Researcher: A histidine among phenylalanines marks this site on an archaeal DUF192 domain-containing protein.

The target: MIKNKTTNQLITTKVIRAKSFWRQGLGLMFHKRNNLIMHFKQTKTISLHNFFVFYPLEIIILNKYREVIEINPAFKPFTFYTAKNKGSYCIELGTIDATNKVSIGDVLEF

The starting nanobody: QVQLQESGGGLVQAGGSLRLSCAASEHISDTYLLGWFRQAPGKEREFVAAISLAVRRTYYADSVKGRFTISRDNAKRTQYLQMSSLKPEDTAVYYCAAIKSPGGHSIEDLKAYWGQGTQVTVSS

Structure prediction before any mutation:
């Protein structure tokens, strides 16, 4: 579950830790829309590819305090995205209209 | 290390057809996404088509959908791009690719093998 703590608004009820998802080999064949959380032990510039997901993703970058620092509302298949700000979490949303529920500076709960 | 070699490029009239081939130097596992990309002069490399070996699903860029077909012959370790109804805007260097990402969507997890490219020129 991902909730916007600042606005008290539910974003999604279902989310998968990306590490667990990819361990099962399921990430090679994204036929269904999924919501994923990536956690990076060190705050870093986050660079992504979208080569195994056949639909656009909505991307939320968060700092170590789970504060929203960057939003990409349309990460197209077969492209790259590099965040402008260093972050500690990346949320990849396959559901429609999820990023319209967040603003820069909001704190998320997950 | 996997080596990829494209062939079948050349000069063709608009409305014509070409078949590109990409041979792999060794067996490529089902965990790879096989694809074709292209790059016109002064432009970024763009996606054309992909096939998943695991479920035999195909994907196409909107600009080529209905005109191009990707396929794979596993016994020959060769993937193909059948191009039909070619247009001058299809002129580019075409690259084949074998791509996997066992750790996720982070760039650090991406392993990609690229061919050297084959030129396709479509004249009007």
């Amino acid at each position: 579950m991902i909730k916007n703590k600042t606005t008290n608004q539910l974003i999604t009820t279902k989310v998968i830790r990306a590490k667990s998802f990819w361990r099962q080999g399921l990430g090679l064949m994204f036929h269904k829309r999924n919501n994923l959380i990536m956690h990076f032990k060190q705050t870093k510039t986050i660079s992504l590819h979208n080569f195994f997901v056949f639909y656009p993703l909505e991307i939320i970058i968060l700092n170590k305090y789970r504060e929203v620092i960057e939003i990409n509302p349309a990460f197209k298949p077969f492209t790259f995205y590099t965040a402008k700000n260093k972050g500690s979490y990346c949320i990849e949303l396959g559901t429609i209209d999820a990023t319209n529920k967040v603003s820069i500076g909001d704190v998320l709960e997950f | 290390q996997v080596q990829l070699q494209e062939s079948g490029g050349g000069l063709v009239q608009a409305g014509g057809s070409l078949r590109l081939s990409c041979a792999a130097s060794e067996h490529i596992s089902d965990t790879y996404l096989l694809g074709w990309f292209r790059q016109a002069p002064g432009k970024e490399r763009e996606f054309v088509a992909a096939i998943s070996l695991a479920v035999r699903r195909t994907y196409y860029a909107d600009s080529v959908k209905g005109r191009f077909t990707i396929s794979r012959d596993n016994a020959k370790r060769t993937q193909y791009l059948q191009m039909s109804s070619l247009k001058p805007e299809d002129t580019a260097v075409y690259y084949c690719a074998a791509i996997k990402s066992p750790g996720g969507h982070s760039i650090e997890d991406l392993k990609a093998y690229w061919g050297q490219g084959t030129q396709v020129t479509v004249s009007s």

What holds them together?

Modeller: Numbering each chain sequentially, the binder's CDR3 runs along target Ser47 to His49, while its other loops and framework cover Met29, Phe52, Phe54 and Phe78. None of these binders has been made or assayed; structures and outcomes are all computed.

Researcher: Briefly: histidine in place of binder Thr31, tyrosine in place of Leu110, and binding?

Modeller: Greatly impaired, by prediction, with no reliable pose. Thr31 rests on target Leu28, and Leu110 on His49, Phe51 and Phe80. Either larger ring may crowd its neighbours.

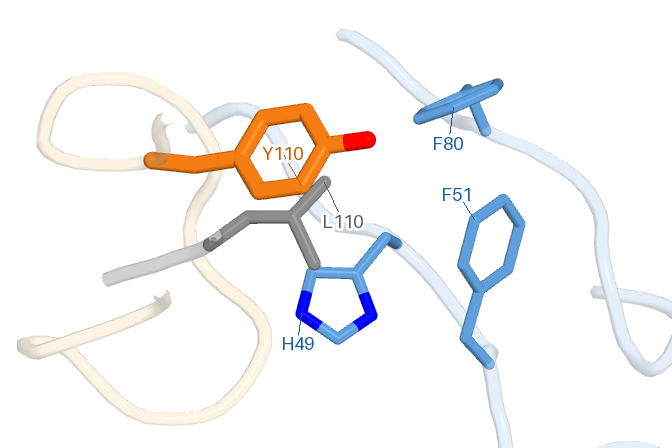
Tyrosine in place of Leu110 near target His49, Phe51 and Phe80, with the old side chain gray, the new orange and target residues blue. Each close-up shows one of several predicted models, with close polar atoms joined by dashes; the text follows the consensus of the predictions, so the two can differ.

Researcher: Would tyrosines in place of Ser52 and Ile99, with arginine in place of Leu110, improve on the incumbent, our best design so far?

Modeller: No, a large predicted setback, without a trustworthy pose. The originals touch target Met29, Phe51, Phe52 and Phe80, a greasy surface where added bulk and charge may fit poorly.

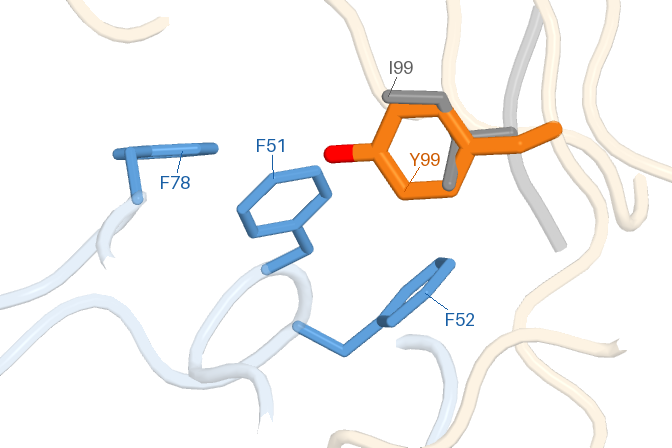
Tyrosine in place of Ile99, overlaid on the earlier pose, near target Phe51, Phe52 and Phe78.

Researcher: Are leucine in place of Val55, asparagine in place of Lys100 and glycine in place of His105 worth it?

Modeller: Probably not; predicted binding falls and the pose is uncertain. The first two positions only graze the target, but His105 lies against its Trp22 and Phe30 and hydrogen-bonds to Glu92. Losing that side chain is the likeliest cause.

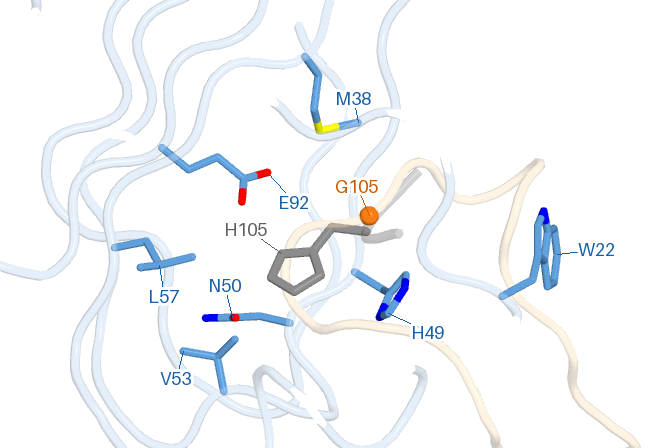
Glycine in place of His105 near target Trp22, His49 and Glu92.

Researcher: Could phenylalanine in place of Leu33 and glutamine in place of Glu108 tighten the hold?

Modeller: No, the modelled hold is looser, with no dependable pose. Leu33 nestles among target Phe52, Phe54 and Phe78, where a ring needs more room, and glutamine cannot keep Glu108's salt bridge to target Lys44.

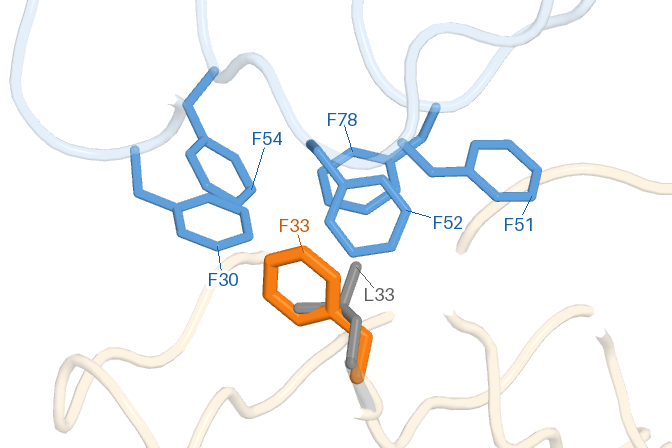
Phenylalanine in place of Leu33 near target Phe52, Phe54 and Phe78.

Researcher: With glycine in place of Ala50 and isoleucine in place of Ser101, is the binder less sticky?

Modeller: Yes, far less, by prediction, and its placement is unclear. The mutations remove a methyl group against target Phe78 and a hydroxyl bonded to His49; their effects cannot be separated.

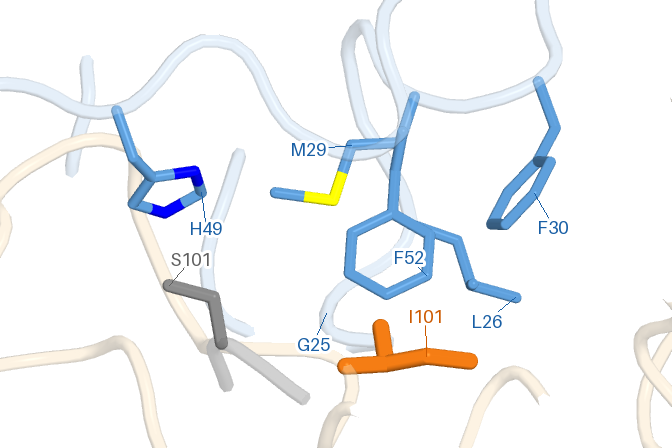
Isoleucine in place of Ser101 near target Met29, His49 and Phe52.

Researcher: Leucine in place of Val55, glutamate in place of Arg57, histidine in place of Ile107: the effect?

Modeller: Predicted binding is impaired, and no pose is convincing. Val55 and Arg57 only brush target His31. Ile107 lies against target Ser47, Leu48, His49 and Phe80, where a polar ring may sit badly.

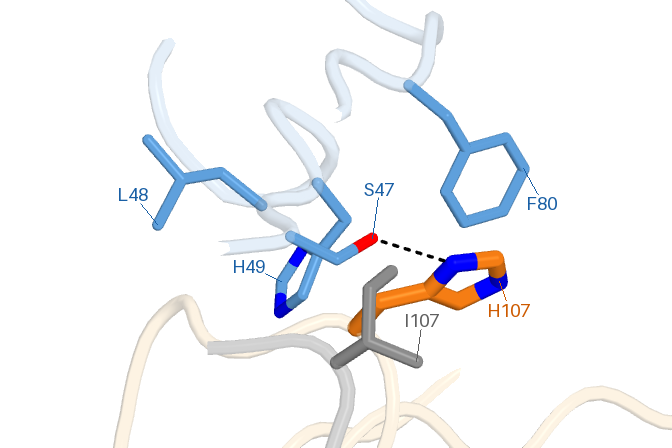
Histidine in place of Ile107 near target Ser47, Leu48, His49 and Phe80.

Researcher: Would valine in place of Ala54, tyrosine in place of Pro102 and glutamine in place of Ser106 be an improvement?

Modeller: No, a lateral change in the predictions. Gln106 reaches target Phe40 and Lys44, but position 54 leaves Met29 and Ser101 loses its bond to His49, perhaps cancelling the gain. Tyr102, like the proline, hardly touches the target.

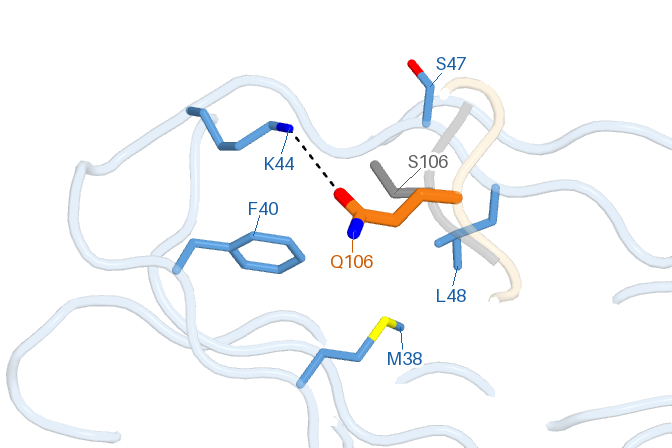
Glutamine in place of Ser106 near target Phe40 and Lys44.

Researcher: Is it worth having alanine in place of Ser101, isoleucine in place of Gly103 and glutamate in place of Gly104?

Modeller: Probably not; a steep fall is predicted, with no credible pose. Ser101 and Gly104's backbone both bond to target His49, and the loop may need glycine's flexibility to get there.

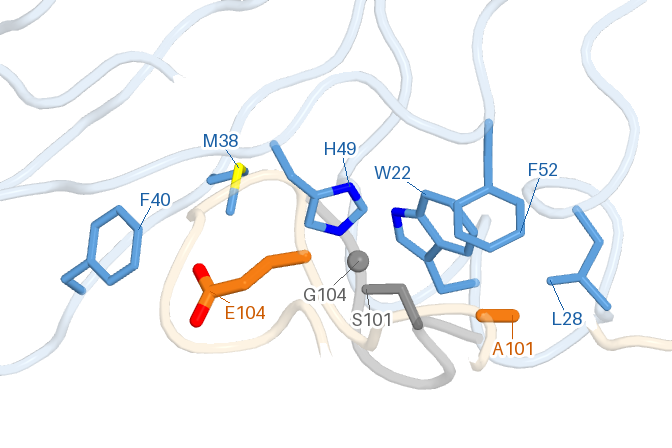
Alanine in place of Ser101 and glutamate in place of Gly104, overlaid on the earlier pose, near target Trp22, His49 and Phe52.

Researcher: Could alanine in place of Ile107 and isoleucine in place of Ala112 strengthen the hold?

Modeller: Yes, a tighter hold is predicted, and this design becomes the incumbent. Ala107 gives up touching target His49 but keeps Leu48, Phe80 and the backbone bond to Ser47. Ile112 newly grazes Phe51. These contacts don't readily explain the gain.

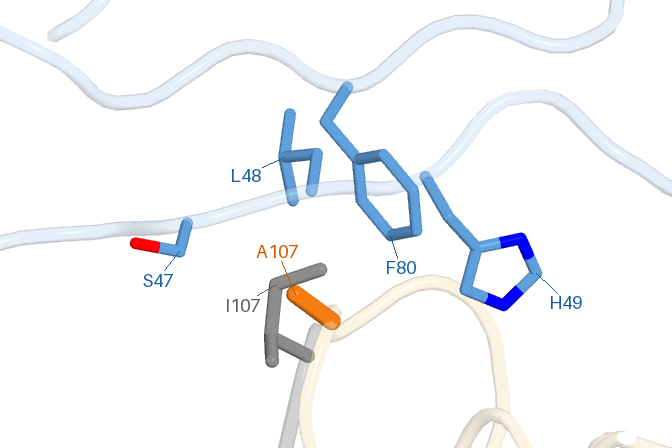
Alanine in place of Ile107 near target Ser47, Leu48, His49 and Phe80.

Researcher: Do glycine in place of Ser101, isoleucine in place of Pro102 and arginine in place of His105 reduce stickiness?

Modeller: Yes, sharply, in the model. Arg105 forms a salt bridge with target Glu92, and Ile102 finds Trp22, Met29, Phe51 and Phe52. But position 101 loses its His49 bond and Phe52 contact, and the binder shifts, taking Leu33 off target Phe54 and Phe78. New contacts may not repay such displacement.

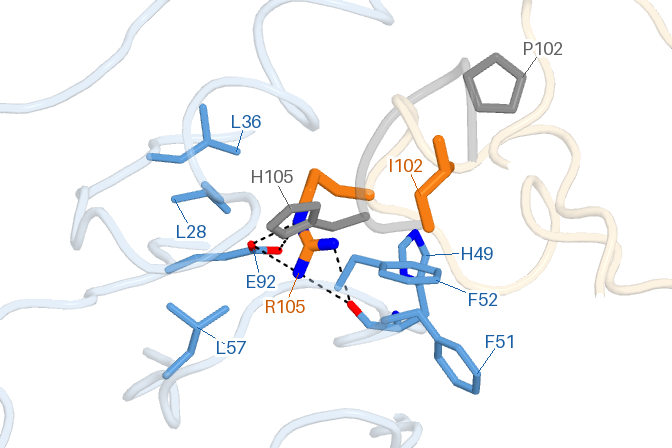
Arginine in place of His105 and isoleucine in place of Pro102 near target His49, Phe52 and Glu92.

Researcher: What do tyrosine in place of Leu33 and leucine in place of Ser101 do to binding?

Modeller: They severely impair it, by prediction, leaving the pose unresolved. Both original residues touch target Phe52, so enlarging them together may crowd it in this design.

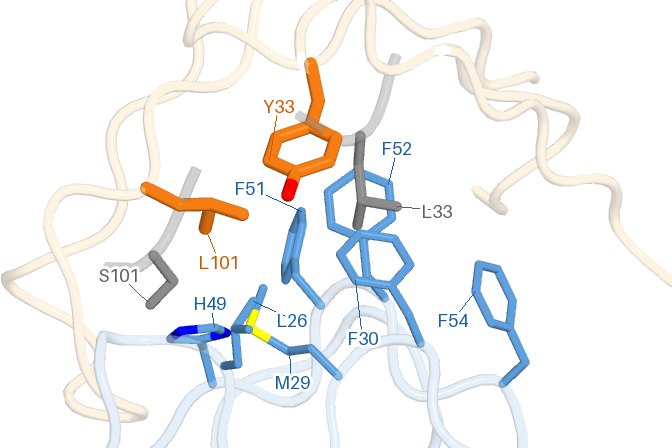
Tyrosine in place of Leu33 and leucine in place of Ser101 near target Phe30, His49 and Phe52.

Researcher: Would leucine in place of Ser101 with arginine in place of His105 beat the incumbent?

Modeller: Yes, a predicted improvement, and both carry forward. Leu101 trades the bond to target His49 for greasy contact with Met29, keeping Phe52. Arg105 adds bonds to His49, lies along Leu36 and Met38, and turns histidine's hydrogen bond with Glu92 into a salt bridge. Each appeared in a losing design, so they may complement one another.

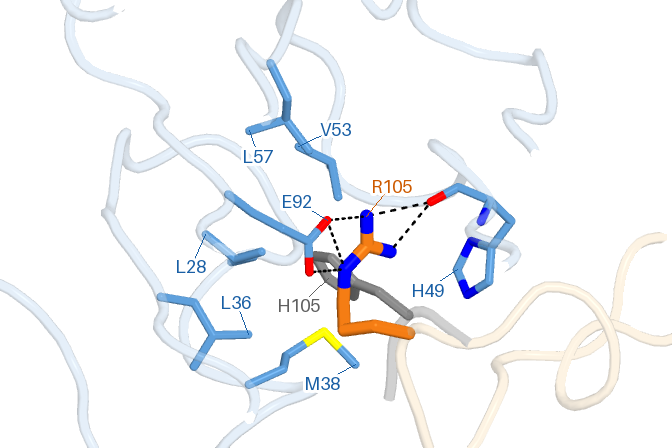
Arginine in place of His105 near target Leu36, Met38, His49 and Glu92.

Researcher: Are tyrosine in place of Leu33 and isoleucine in place of Leu110 worthwhile?

Modeller: Probably not; computed binding drops a long way. Tyr33 leaves target Phe54 for Met29 and Phe30, while Ile110 keeps leucine's partners. The whole binder shifts, which may be the cost.

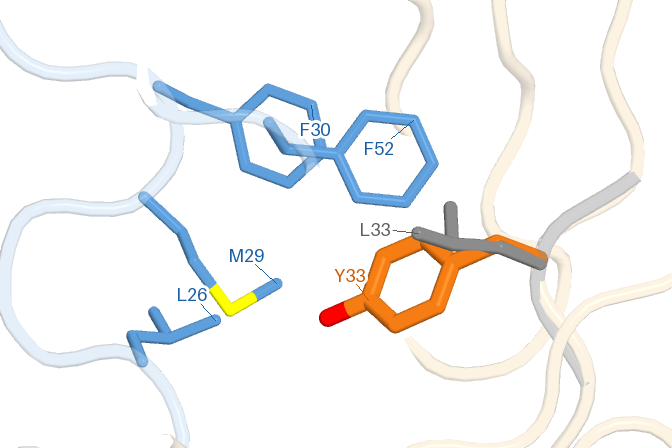
Tyrosine in place of Leu33, with the old binder overlaid on the new pose, near target Met29, Phe30 and Phe52.

Researcher: Could glutamine in place of Tyr59 and methionine in place of Gly104 give a firmer grip?

Modeller: No, a much looser one is expected. Gln59 still meets target Phe54 and Phe78, and Met104 keeps the backbone bond, though Arg105 loses a bond to His49. Losing an aromatic ring or straining the loop might account for so large a drop.

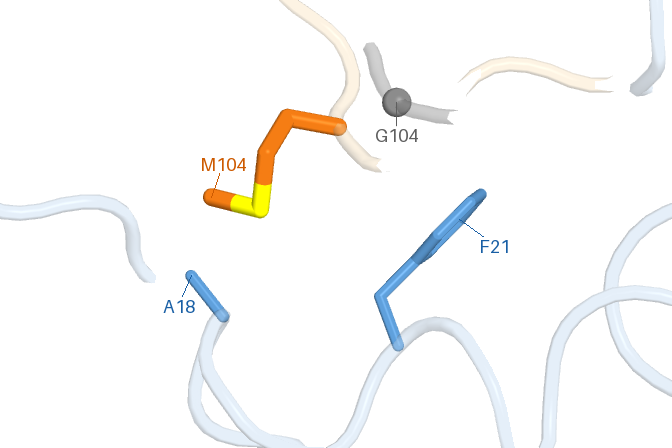
Methionine in place of Gly104 near target Ala18 and Phe21.

Researcher: With tyrosine in place of Leu33, threonine in place of Ser106 and isoleucine in place of Leu110, is it less sticky?

Modeller: Yes, less sticky in the model. Thr106 gains target Phe40 and Ile110 keeps the same partners, but Tyr33 holds only Phe52 and Ala107 loses Leu48, perhaps outweighing that gain.

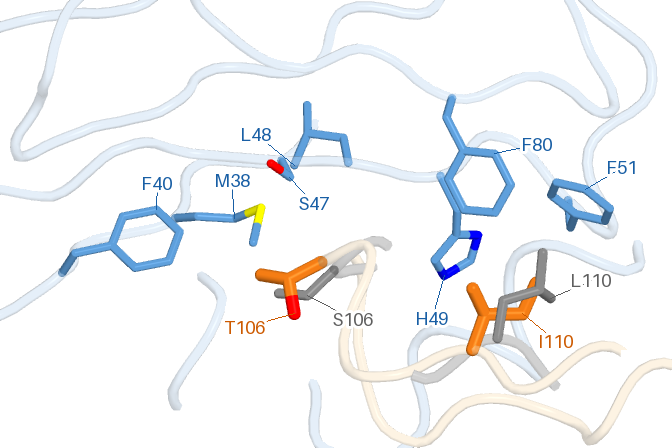
Isoleucine in place of Leu110 and threonine in place of Ser106 near target Phe40, Phe51 and Phe80.

Researcher: Arginine in place of Ser106, glutamate in place of Asp109, and binding?

Modeller: Essentially no predicted effect. Arg106 brings positive charge near target Lys44, apparently tolerably, and neither acid at 109 makes lasting contact.

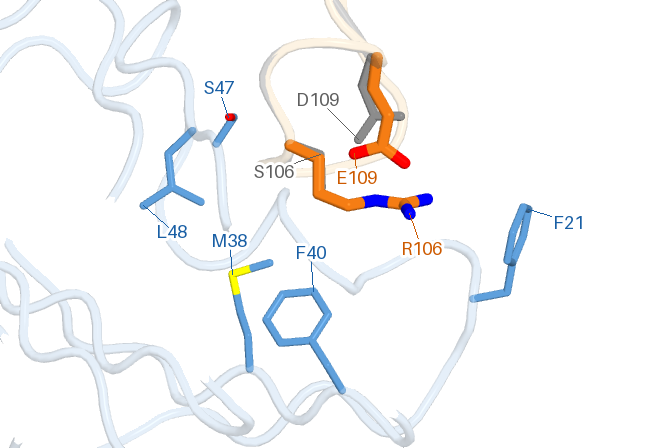
Arginine in place of Ser106 and glutamate in place of Asp109 near target Met38, Phe40 and Ser47.

Researcher: Would tyrosine in place of Leu33, leucine in place of Pro102 and threonine in place of Ser106 improve things?

Modeller: Yes, predicted binding improves, making this the incumbent. Tyr33 exchanges target Phe54 for Phe30, the binder's Phe47 picks up Phe54, and Thr106 gains Phe40. Leu102 gives up proline's contacts with Met29, His49 and Phe52. The earlier design with Tyr33 and Thr106 had Pro102 and Ile110, so freeing the loop or keeping Leu110 could be the difference.

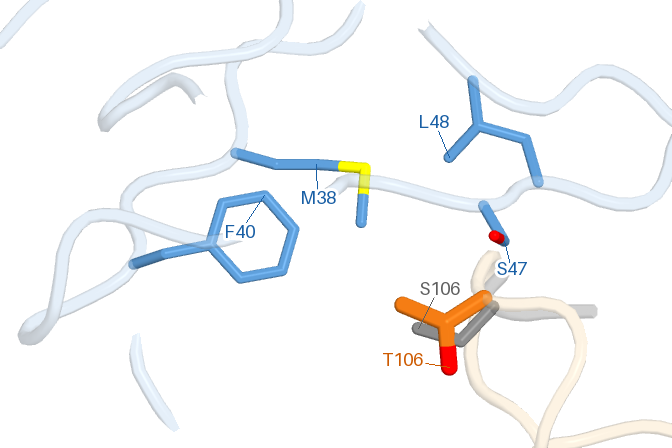
Threonine in place of Ser106 near target Met38, Phe40 and Ser47.

Researcher: Is there merit in serine in place of Tyr33 and methionine in place of Arg105?

Modeller: Probably not; binding is predicted to fall. Ser33 loses target Phe30. Met105 keeps the backbone pairing with His49 but cannot replace arginine's salt bridge to Glu92 or its side-chain hydrogen bonds. Both losses plausibly matter.

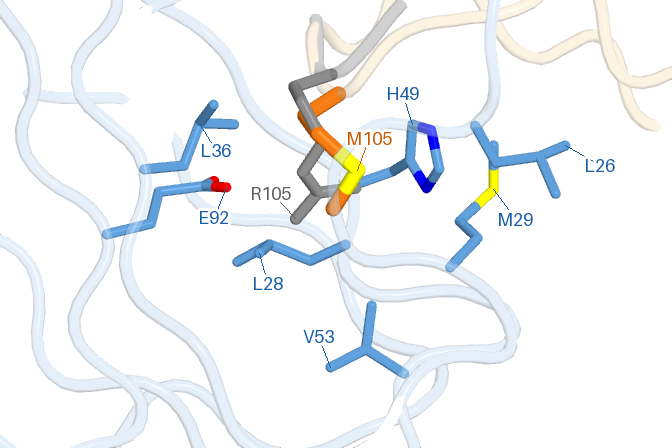
Methionine in place of Arg105 near target Met29, His49 and Glu92.

Researcher: Which design is best overall?

Modeller: The one with Tyr33, Leu101, Leu102, Arg105, Thr106, Ala107 and Ile112. It is predicted to bind far better than the start, with a confidently modelled interface.

Its sequence: QVQLQESGGGLVQAGGSLRLSCAASEHISDTYYLGWFRQAPGKEREFVAAISLAVRRTYYADSVKGRFTISRDNAKRTQYLQMSSLKPEDTAVYYCAAIKLLGGRTAEDLKIYWGQGTQVTVSS

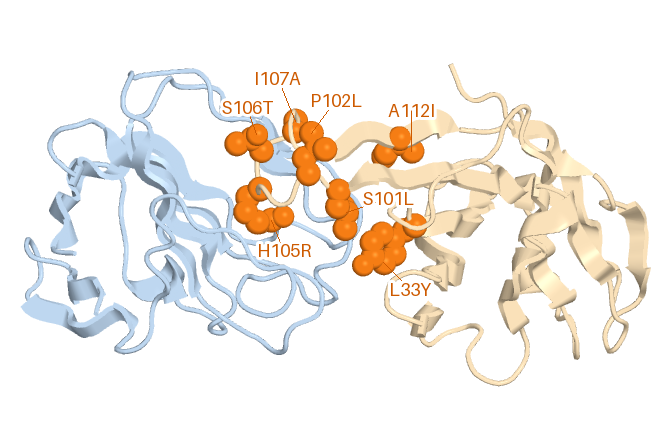
The final complex, target pale blue and binder pale orange, with mutated side chains as orange spheres.

Researcher: What does this target want?

Modeller: The predictions favor backbone bonds from binder Gly104, Arg105 and Ala107 to target His49 and Ser47, with arginine reaching Glu92 and Thr106 against Phe40. Around these, they favor hydrophobic cover: binder Tyr33, Tyr59 and Leu101 on target Phe30; Ile99, Leu110 and Ile112 on Phe51; Ala50 on Phe52; and framework Phe37 and Phe47 on Phe78.

They argue against replacing Gly104 or Leu110, putting glycine or methionine at 105, and shifting the pose. Since mutations always come in groups, these are leanings, and Tyr33, Leu101 and Arg105 appear only in improved designs with particular companions.